The starting design is a nanobody (VHH) of 124 residues, directed against cathepsin L from Geodia barretti.

Target sequence: MSGSVAVPTGDEKELQAAVASVGPVAVAVDGRNKAFRYYSSGVYDASRCSSSNIQHAMVVTGYGTFSGKDYWLVKNSWGSHWGMEGYILMSRNQYNQCGIATDASYPTL

Starting nanobody: QVQLVESGGGLVQAGGSLKVSCAASGRTFSTYDMAWFRQAPGKEREFVSGINRDGSTYYADSVKGRFTISRDNTKNTVSLQMDSLKPEDTAVYYCAASNLHGGKLFKAPFFEYWGQGTQVTVSS

The predicted pose of the binder on its target:
């Protein structure tokens, strides 16, 4: 089976529904900020990233709330000692921050 | 927001049993994944056992077959029955809660809420 389902562009509620129903969802974000490169813990909240100029591919595997901040659980490809065990908690429901929901998709059977 | 209070710790002889419990206050206990972690002096906090909101259970290899986790959503408690205790099980046991959906990550940084801990001491 080949094909994919695109999450409606920028729609974080539909991204959440997709993650809840199918699990991993492929995304791309604006990962150019040095704060992203040096991320170590906590909910990443970068006011200066683009929601449209997205170039760094990652996988959203979950979501939740930490210290009152909604987040996406996003798996990076830079090894387990980057970020939180190889993951980053990216702001969720903050105006499609860094383009997390701009080009989100998952495969179909 | 949830507050967690552990109880049931104490001194027990090797080979004995002990049950620790965690009482949760606040609404929506049933929406949290729950876990027990432990920390021995001079060591890092380590995962012991977890129980998801759907009832699925998980155990560290070092405790499989000896420990049993359970939850009671009507009493807002999670319990850890510890059998065949060994001196190396001596630690402060912490109850922890997470509202993470997806990803079965039983690592301390992913848990937002923590109790104050209860001491378990296993004498030889």
């Amino acid at each position: 089976m080949s094909g994919s389902v695109a999450v409606p562009t920028g729609d974080e509620k539909e991204l959440q529904a997709a993650v809840a129903s199918v699990g991993p969802v492929a995304v791309a974000v604006d990962g150019r900020n040095k704060a992203f490169r040096y991320y170590s813990s906590g909910v990443y909240d970068a006011s200066r990233c683009s929601s449209s100029n997205i170039q760094h591919a990652m996988v959203v595997t979950g979501y939740g709330t930490f210290s009152g901040k909604d987040y996406w659980l996003v798996k990076n490809s830079w090894g387990s000692h980057w970020g939180m065990e190889g993951y980053i908690l990216m702001s969720r429901n903050q105006y499609n921050q860094c383009g997390i929901a701009t080009d989100a998709s998952y495969p179909t059977l | 927001q949830v507050q967690l209070v552990e109880s049931g710790g104490g001194l027990v002889q090797a080979g004995g049993s002990l049950k620790v419990s965690c009482a949760a206050s606040g609404r929506t206990f049933s929406t949290y994944d729950m876990a027990w972690f432990r920390q021995a002096p001079g060591k890092e906090r380590e995962f012991v056992s977890g129980i998801n909101r759907d009832g699925s259970t998980y155990y560290a290899d070092s405790v499989k077959g000896r420990f049993t986790i359970s939850r009671d959503n009507t009493k807002n408690t999670v319990s850890l029955q510890m059998d065949s205790l060994k001196p190396e099980d001596t630690a402060v046991y912490y109850c922890a809660a997470s509202n993470l959906h997806g990803g079965k990550l039983f690592k301390a940084p992913f848990f937002e809420y923590w109790g104050q801990g209860t001491q378990v001491t296993v004498s030889s």

Numbering is sequential along each chain rather than following an antibody scheme. All structures and binding changes here are computed predictions, not measurements.

The nanobody lays its CDR3 loop across the target's strands and neighbouring loops. Its Asn99 and His101 hydrogen-bond to the backbone of target Thr65 and Tyr63, respectively. Its Leu100, Leu105 and Phe110 cover a largely hydrophobic patch around target Leu73. At the margins, binder Lys107 rests against target Glu85, while binder Glu112 lies on target Phe66 and hydrogen-bonds to the Ser67 backbone.

Each candidate edits the template, the best design so far, and is compared with it.

## Candidate 1

Pro109Gln, Phe110Ser and Glu112Ala are expected to reduce affinity sharply. No reliable pose emerges, so new contacts are unknown. Serine probably cannot replace the ring covering target Leu73, Met84 and Tyr87, though the other edits may contribute.

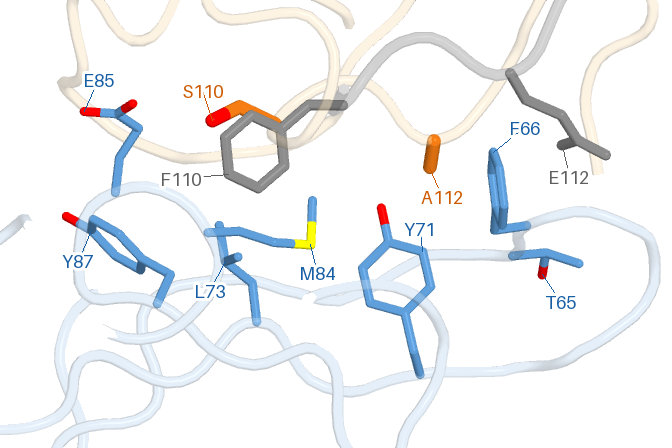
Phe110Ser and Glu112Ala near target Phe66, Leu73 and Met84, with old side chains gray, new ones orange and target residues blue. These views use one predicted model apiece and draw its polar contacts as dashes; a bond that most other predictions lack is treated as absent in the text.

## Candidate 2

With Leu100Ser, Gly103Pro and Glu112Asp, the modelled interaction gets much weaker, and the binder's placement is uncertain. Leu100 lies against target Tyr63, Tyr71 and Leu73, so a small polar replacement may leave that surface uncovered.

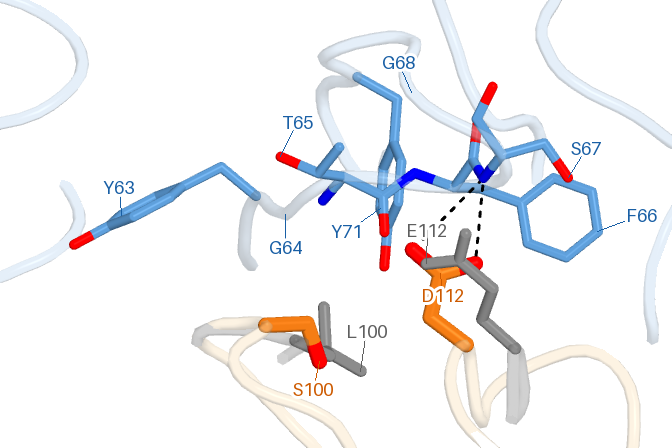
Leu100Ser and Glu112Asp with target Tyr63, Phe66, Ser67 and Tyr71.

## Candidate 3

Leu105Gly, Phe110Ile and Glu112Ser are predicted to destabilize the complex severely. Without a dependable pose, we can only infer that trimming both side chains over target Leu73 and Tyr87 sacrifices hydrophobic contact.

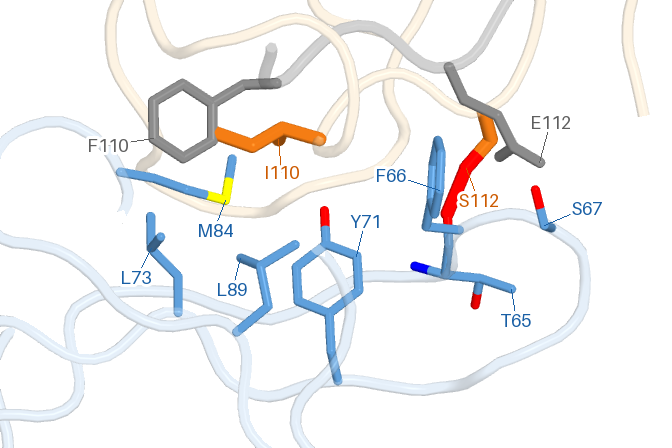
Phe110Ile and Glu112Ser with target Phe66, Ser67, Leu73 and Met84.

## Candidate 4

Predicted binding is greatly reduced by Leu105Tyr, Phe111Ile and Glu112Asp. The pose is again unresolved. Tyrosine may be too bulky for Leu105's place against target Leu73 and Tyr87; Phe111, which only grazes target Phe66, could matter for loop shape.

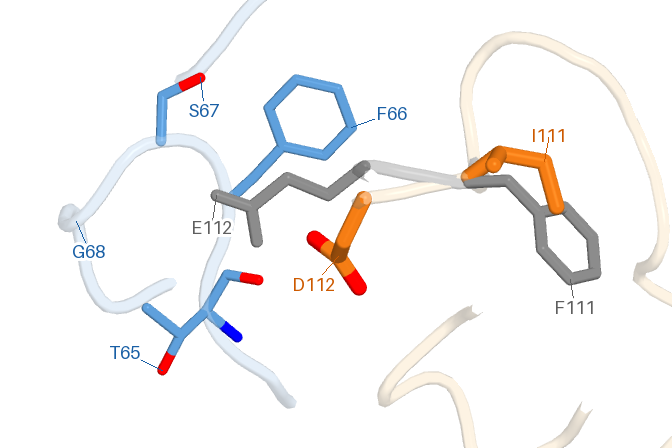
Glu112Asp and Phe111Ile, laid onto the template's pose, near target Phe66 and Ser67.

## Candidate 5

Asn99Asp and Leu105Ile are expected to enhance affinity. Asp99 keeps the hydrogen bond to the target's Thr65 backbone, though it loses the packing there, and Ile105 still meets target Leu73 and Tyr87. These similar contacts do not explain the gain. Both edits enter the template.

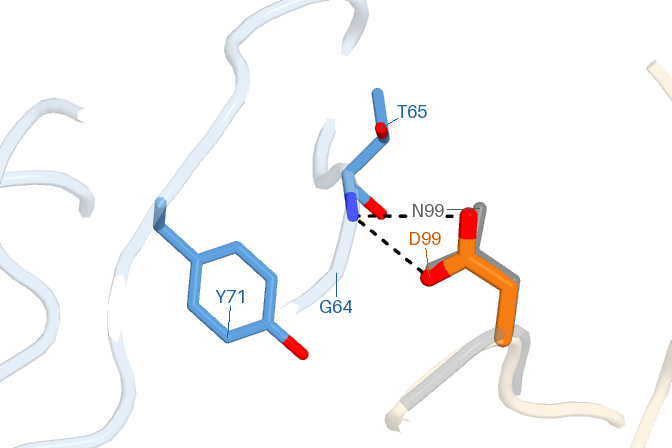
Asn99Asp beside target Gly64, Thr65 and Tyr71.

## Candidate 6

Adding Gly103Pro and Ala108Pro makes the modelled interaction stronger. Where glycine only brushes target Thr61 and Leu73, Pro103 sits against both, although Leu100 and Ile105 give up some contacts. Pro108 makes no lasting contact. Proline restricts the backbone, so either edit may help hold CDR3 in shape. Both are carried forward.

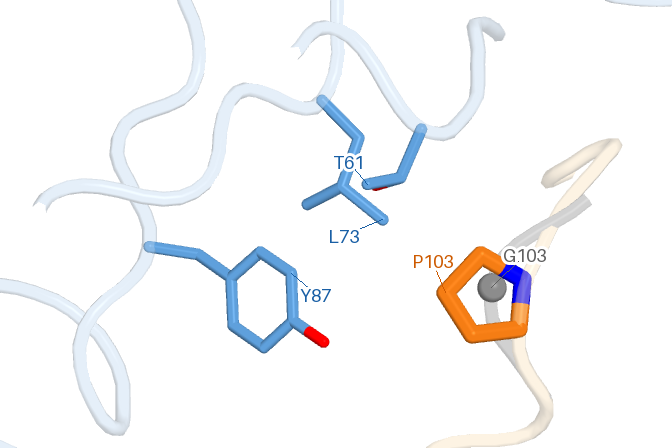
Gly103Pro with target Thr61, Leu73 and Tyr87.

## Candidate 7

Phe110Leu with Phe111Tyr is predicted to destabilize the complex. Leu110 keeps target Met84 and reaches Leu89 but leaves Glu85 and Tyr87, while Tyr111 remains peripheral. Small gains elsewhere apparently cannot replace the broad face of Phe110.

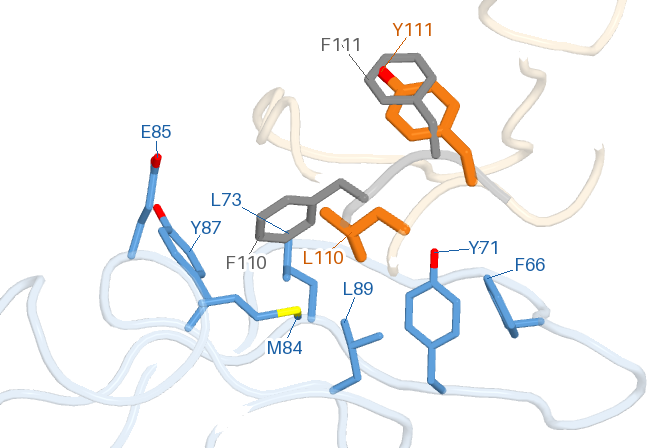
Phe110Leu and Phe111Tyr with target Phe66, Met84, Tyr87 and Leu89.

## Candidate 8

After Lys107Leu and Glu112Leu, predicted binding is much reduced. The leucines still touch target Glu85 and Phe66, respectively, but the hydrogen bond to target Ser67 disappears, as does the positive charge beside Glu85. These margins seem to favor polar partners, despite added contacts from Asp99 and Leu100.

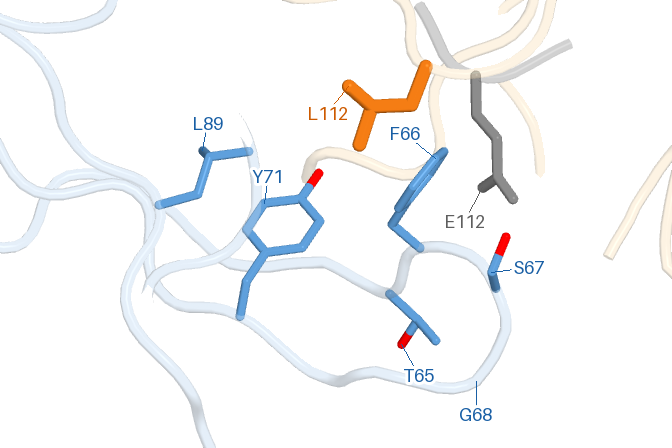
Glu112Leu beside target Phe66 and Ser67.

## Candidate 9

Leu100Met and Pro103Ser leave predicted binding essentially unchanged. Methionine covers target Tyr71 and Leu73 as leucine does. Ser103 loses target Leu73 but hydrogen-bonds to Thr61, while Ile105 and Phe110 pick up Leu73. The exchange appears even, and the template stays.

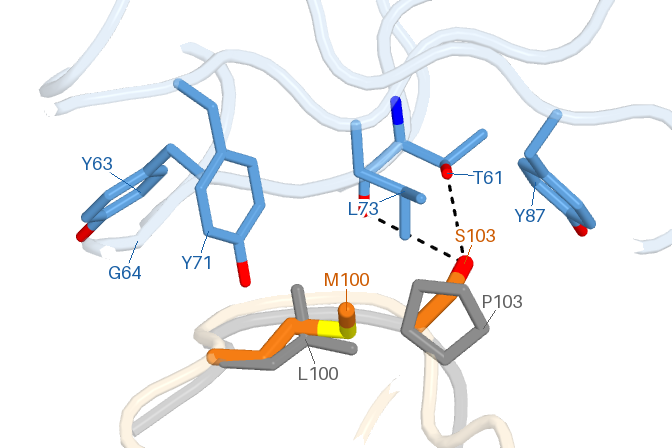
Pro103Ser and Leu100Met with target Thr61, Tyr71 and Leu73.

## Candidate 10

The modelled interaction gets far weaker with His101Gly and Phe110Leu, and no trustworthy pose remains. Glycine could still pair with the backbone of target Tyr63, but it lacks histidine's ring and may loosen the loop, compounding the change at 110.

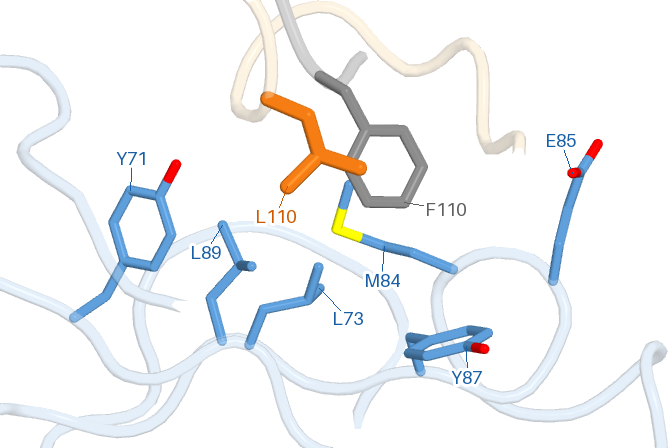
Phe110Leu with target Met84, Glu85, Tyr87 and Leu89.

## Candidate 11

Pro109Ile and Phe110Leu are expected to reduce affinity substantially. Ile109 packs against target Met84, and Lys107 gains a salt bridge to target Glu85, yet Leu110 again leaves target Glu85 and Tyr87. The drop exceeds that of candidate 7, suggesting that Pro109 may support the loop's shape.

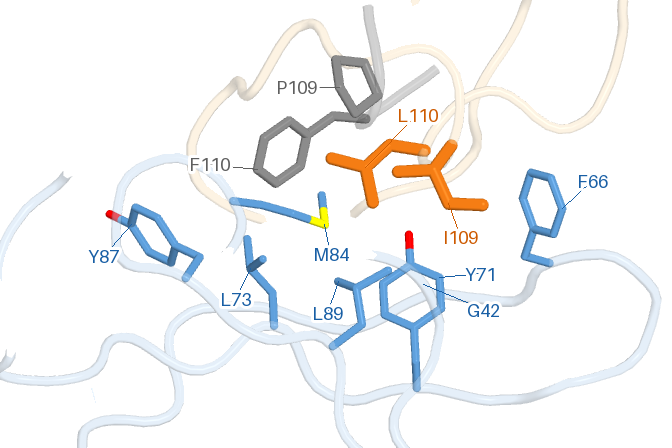
Phe110Leu and Pro109Ile near target Phe66, Met84 and Tyr87.

## Candidate 12

Gly102Glu, Phe110Leu and Phe111Asp together greatly reduce predicted binding. The binder cannot be placed with confidence. Besides removing the ring at 110, these edits put negative charges close to target Thr61 and Phe66, where shedding water could be costly.

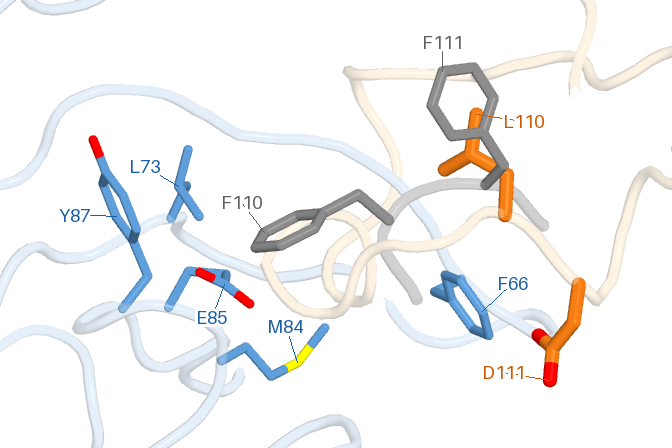
Phe110Leu and Phe111Asp, laid onto the template's pose, near target Phe66 and Met84.

## Candidate 13

Asp33Asn, Ser98Leu and Glu112Asp are predicted to stabilize the complex. The shorter Asp112 retains its contacts with target Phe66 and the Ser67 backbone, and adds a hydrogen bond to the Ser67 side chain. Leu98 now skims target Tyr71, while Asn33, in CDR1, has no steady contact. Asp99 also gains hydrogen bonds to target Thr65 and Tyr71.

The richer polar network plausibly explains the gain, though no edit is isolated. All three join the template. Asp112 also appears in candidates 2 and 4, whose losses may therefore stem from their other edits.

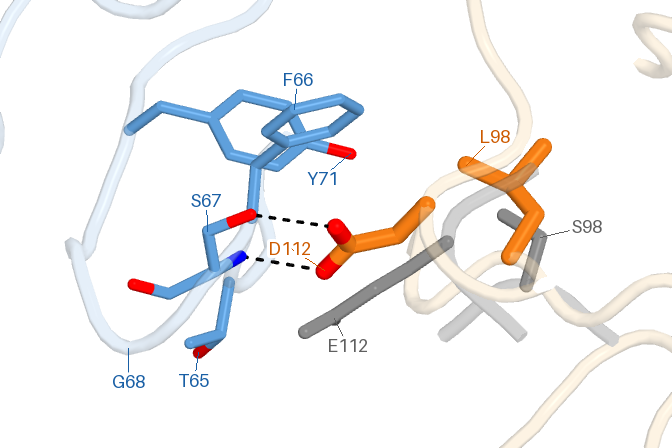
Glu112Asp and Ser98Leu with target Phe66, Ser67 and Tyr71.

## Candidate 14

With Leu100Tyr and Phe110Tyr, the modelled interaction gets weaker. Tyr100 keeps leucine's partners, but Tyr110 trades target Glu85 and Tyr87 for Leu73 and Leu89. Lys107 gains a salt bridge to target Glu85, while Asp99 loses hydrogen bonds to target Thr65. The larger side chains may nudge the loop out of position.

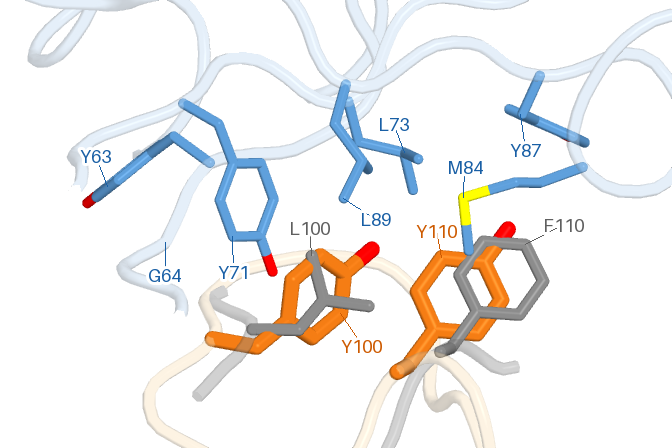
Phe110Tyr and Leu100Tyr with target Tyr71, Leu73, Met84 and Tyr87.

## Candidate 15

Leu100Trp, Asp112Val and Tyr113Thr are expected to reduce affinity drastically. No credible pose is found. Tryptophan may crowd target Tyr71 and Leu73, and valine's side chain cannot hydrogen-bond to target Ser67. Tyr113 makes only glancing contact in the template.

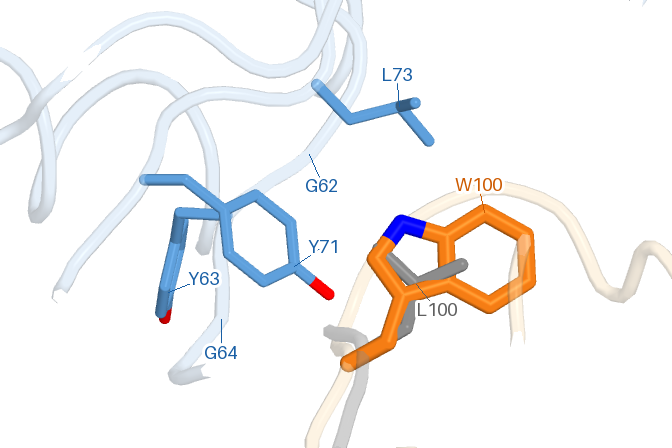
Leu100Trp with target Gly62, Tyr71 and Leu73.

## Candidate 16

Predicted binding is reduced by Pro103Tyr and Asp112Ala. Tyr103 keeps target Thr61 and Leu73 and reaches Tyr87, but Ala112, though still against target Phe66, loses its hydrogen bonds to Ser67. Extra packing apparently does not make up for that loss and the removal of proline.

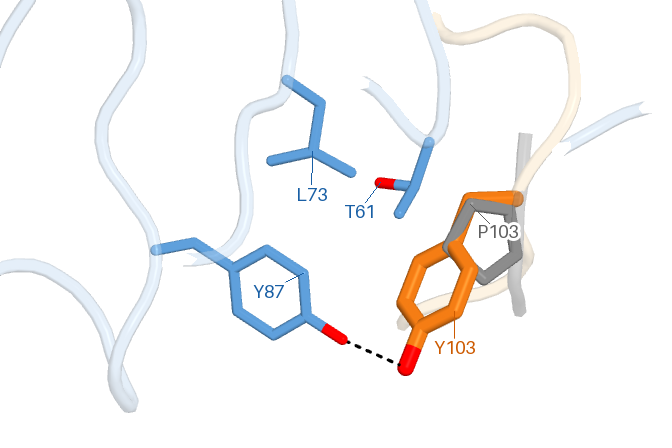
Pro103Tyr with target Thr61, Leu73 and Tyr87.

## Candidate 17

Asp99Phe and Pro103Lys are predicted to destabilize the complex markedly. The pose shifts: Phe99 touches target Thr65 without aspartate's hydrogen bonds, and Lys103 leaves target Thr61 and Leu73 to graze Tyr87. Asp112 also loses its bond to the target's Ser67 side chain, suggesting that these anchors depend on one another.

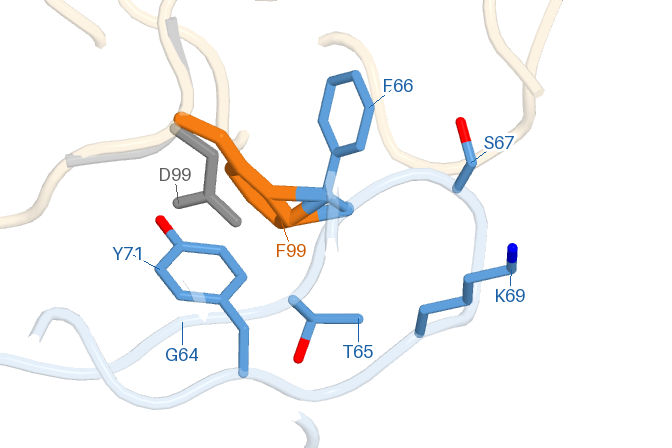
Asp99Phe, with the old binder laid onto the new pose, near target Gly64, Thr65 and Tyr71.

## The resulting design

Candidate 13 is the best overall, with a confidently modelled interface and predicted binding far better than at the start. It carries Asp33Asn, Ser98Leu, Asn99Asp, Gly103Pro, Leu105Ile, Ala108Pro and Glu112Asp.

Final sequence: QVQLVESGGGLVQAGGSLKVSCAASGRTFSTYNMAWFRQAPGKEREFVSGINRDGSTYYADSVKGRFTISRDNTKNTVSLQMDSLKPEDTAVYYCAALDLHGPKIFKPPFFDYWGQGTQVTVSS

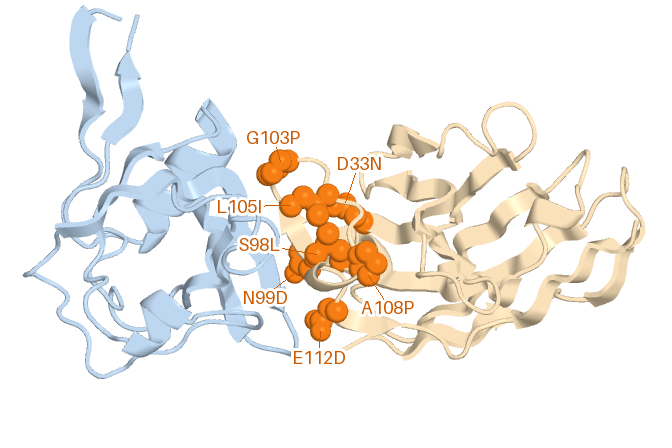
The whole final complex, with the target pale blue, the binder pale orange and side chains that differ from the start as orange spheres.

The predictions favor a CDR3 with polar anchors beside a closely fitted hydrophobic centre, although the grouped edits make each preference an inference. Short acidic side chains suit binder positions 99 and 112, hydrogen-bonding to target Thr65 and Ser67, while His101 pairs with the target's Tyr63 backbone and Lys107 faces its Glu85.

Over target Tyr71 and Leu73, the predictions favor a medium-sized hydrophobic residue at 100, leucine or perhaps methionine, supported by isoleucine at 105. Proline or possibly serine fits at 103, beside target Thr61. Position 110 does best as phenylalanine, spanning target Met84, Glu85 and Tyr87, with Pro109 kept beside it. The predictions argue against replacing Phe110, putting very small or aromatic residues at 100 or 105, and exchanging the polar anchors for hydrophobic side chains.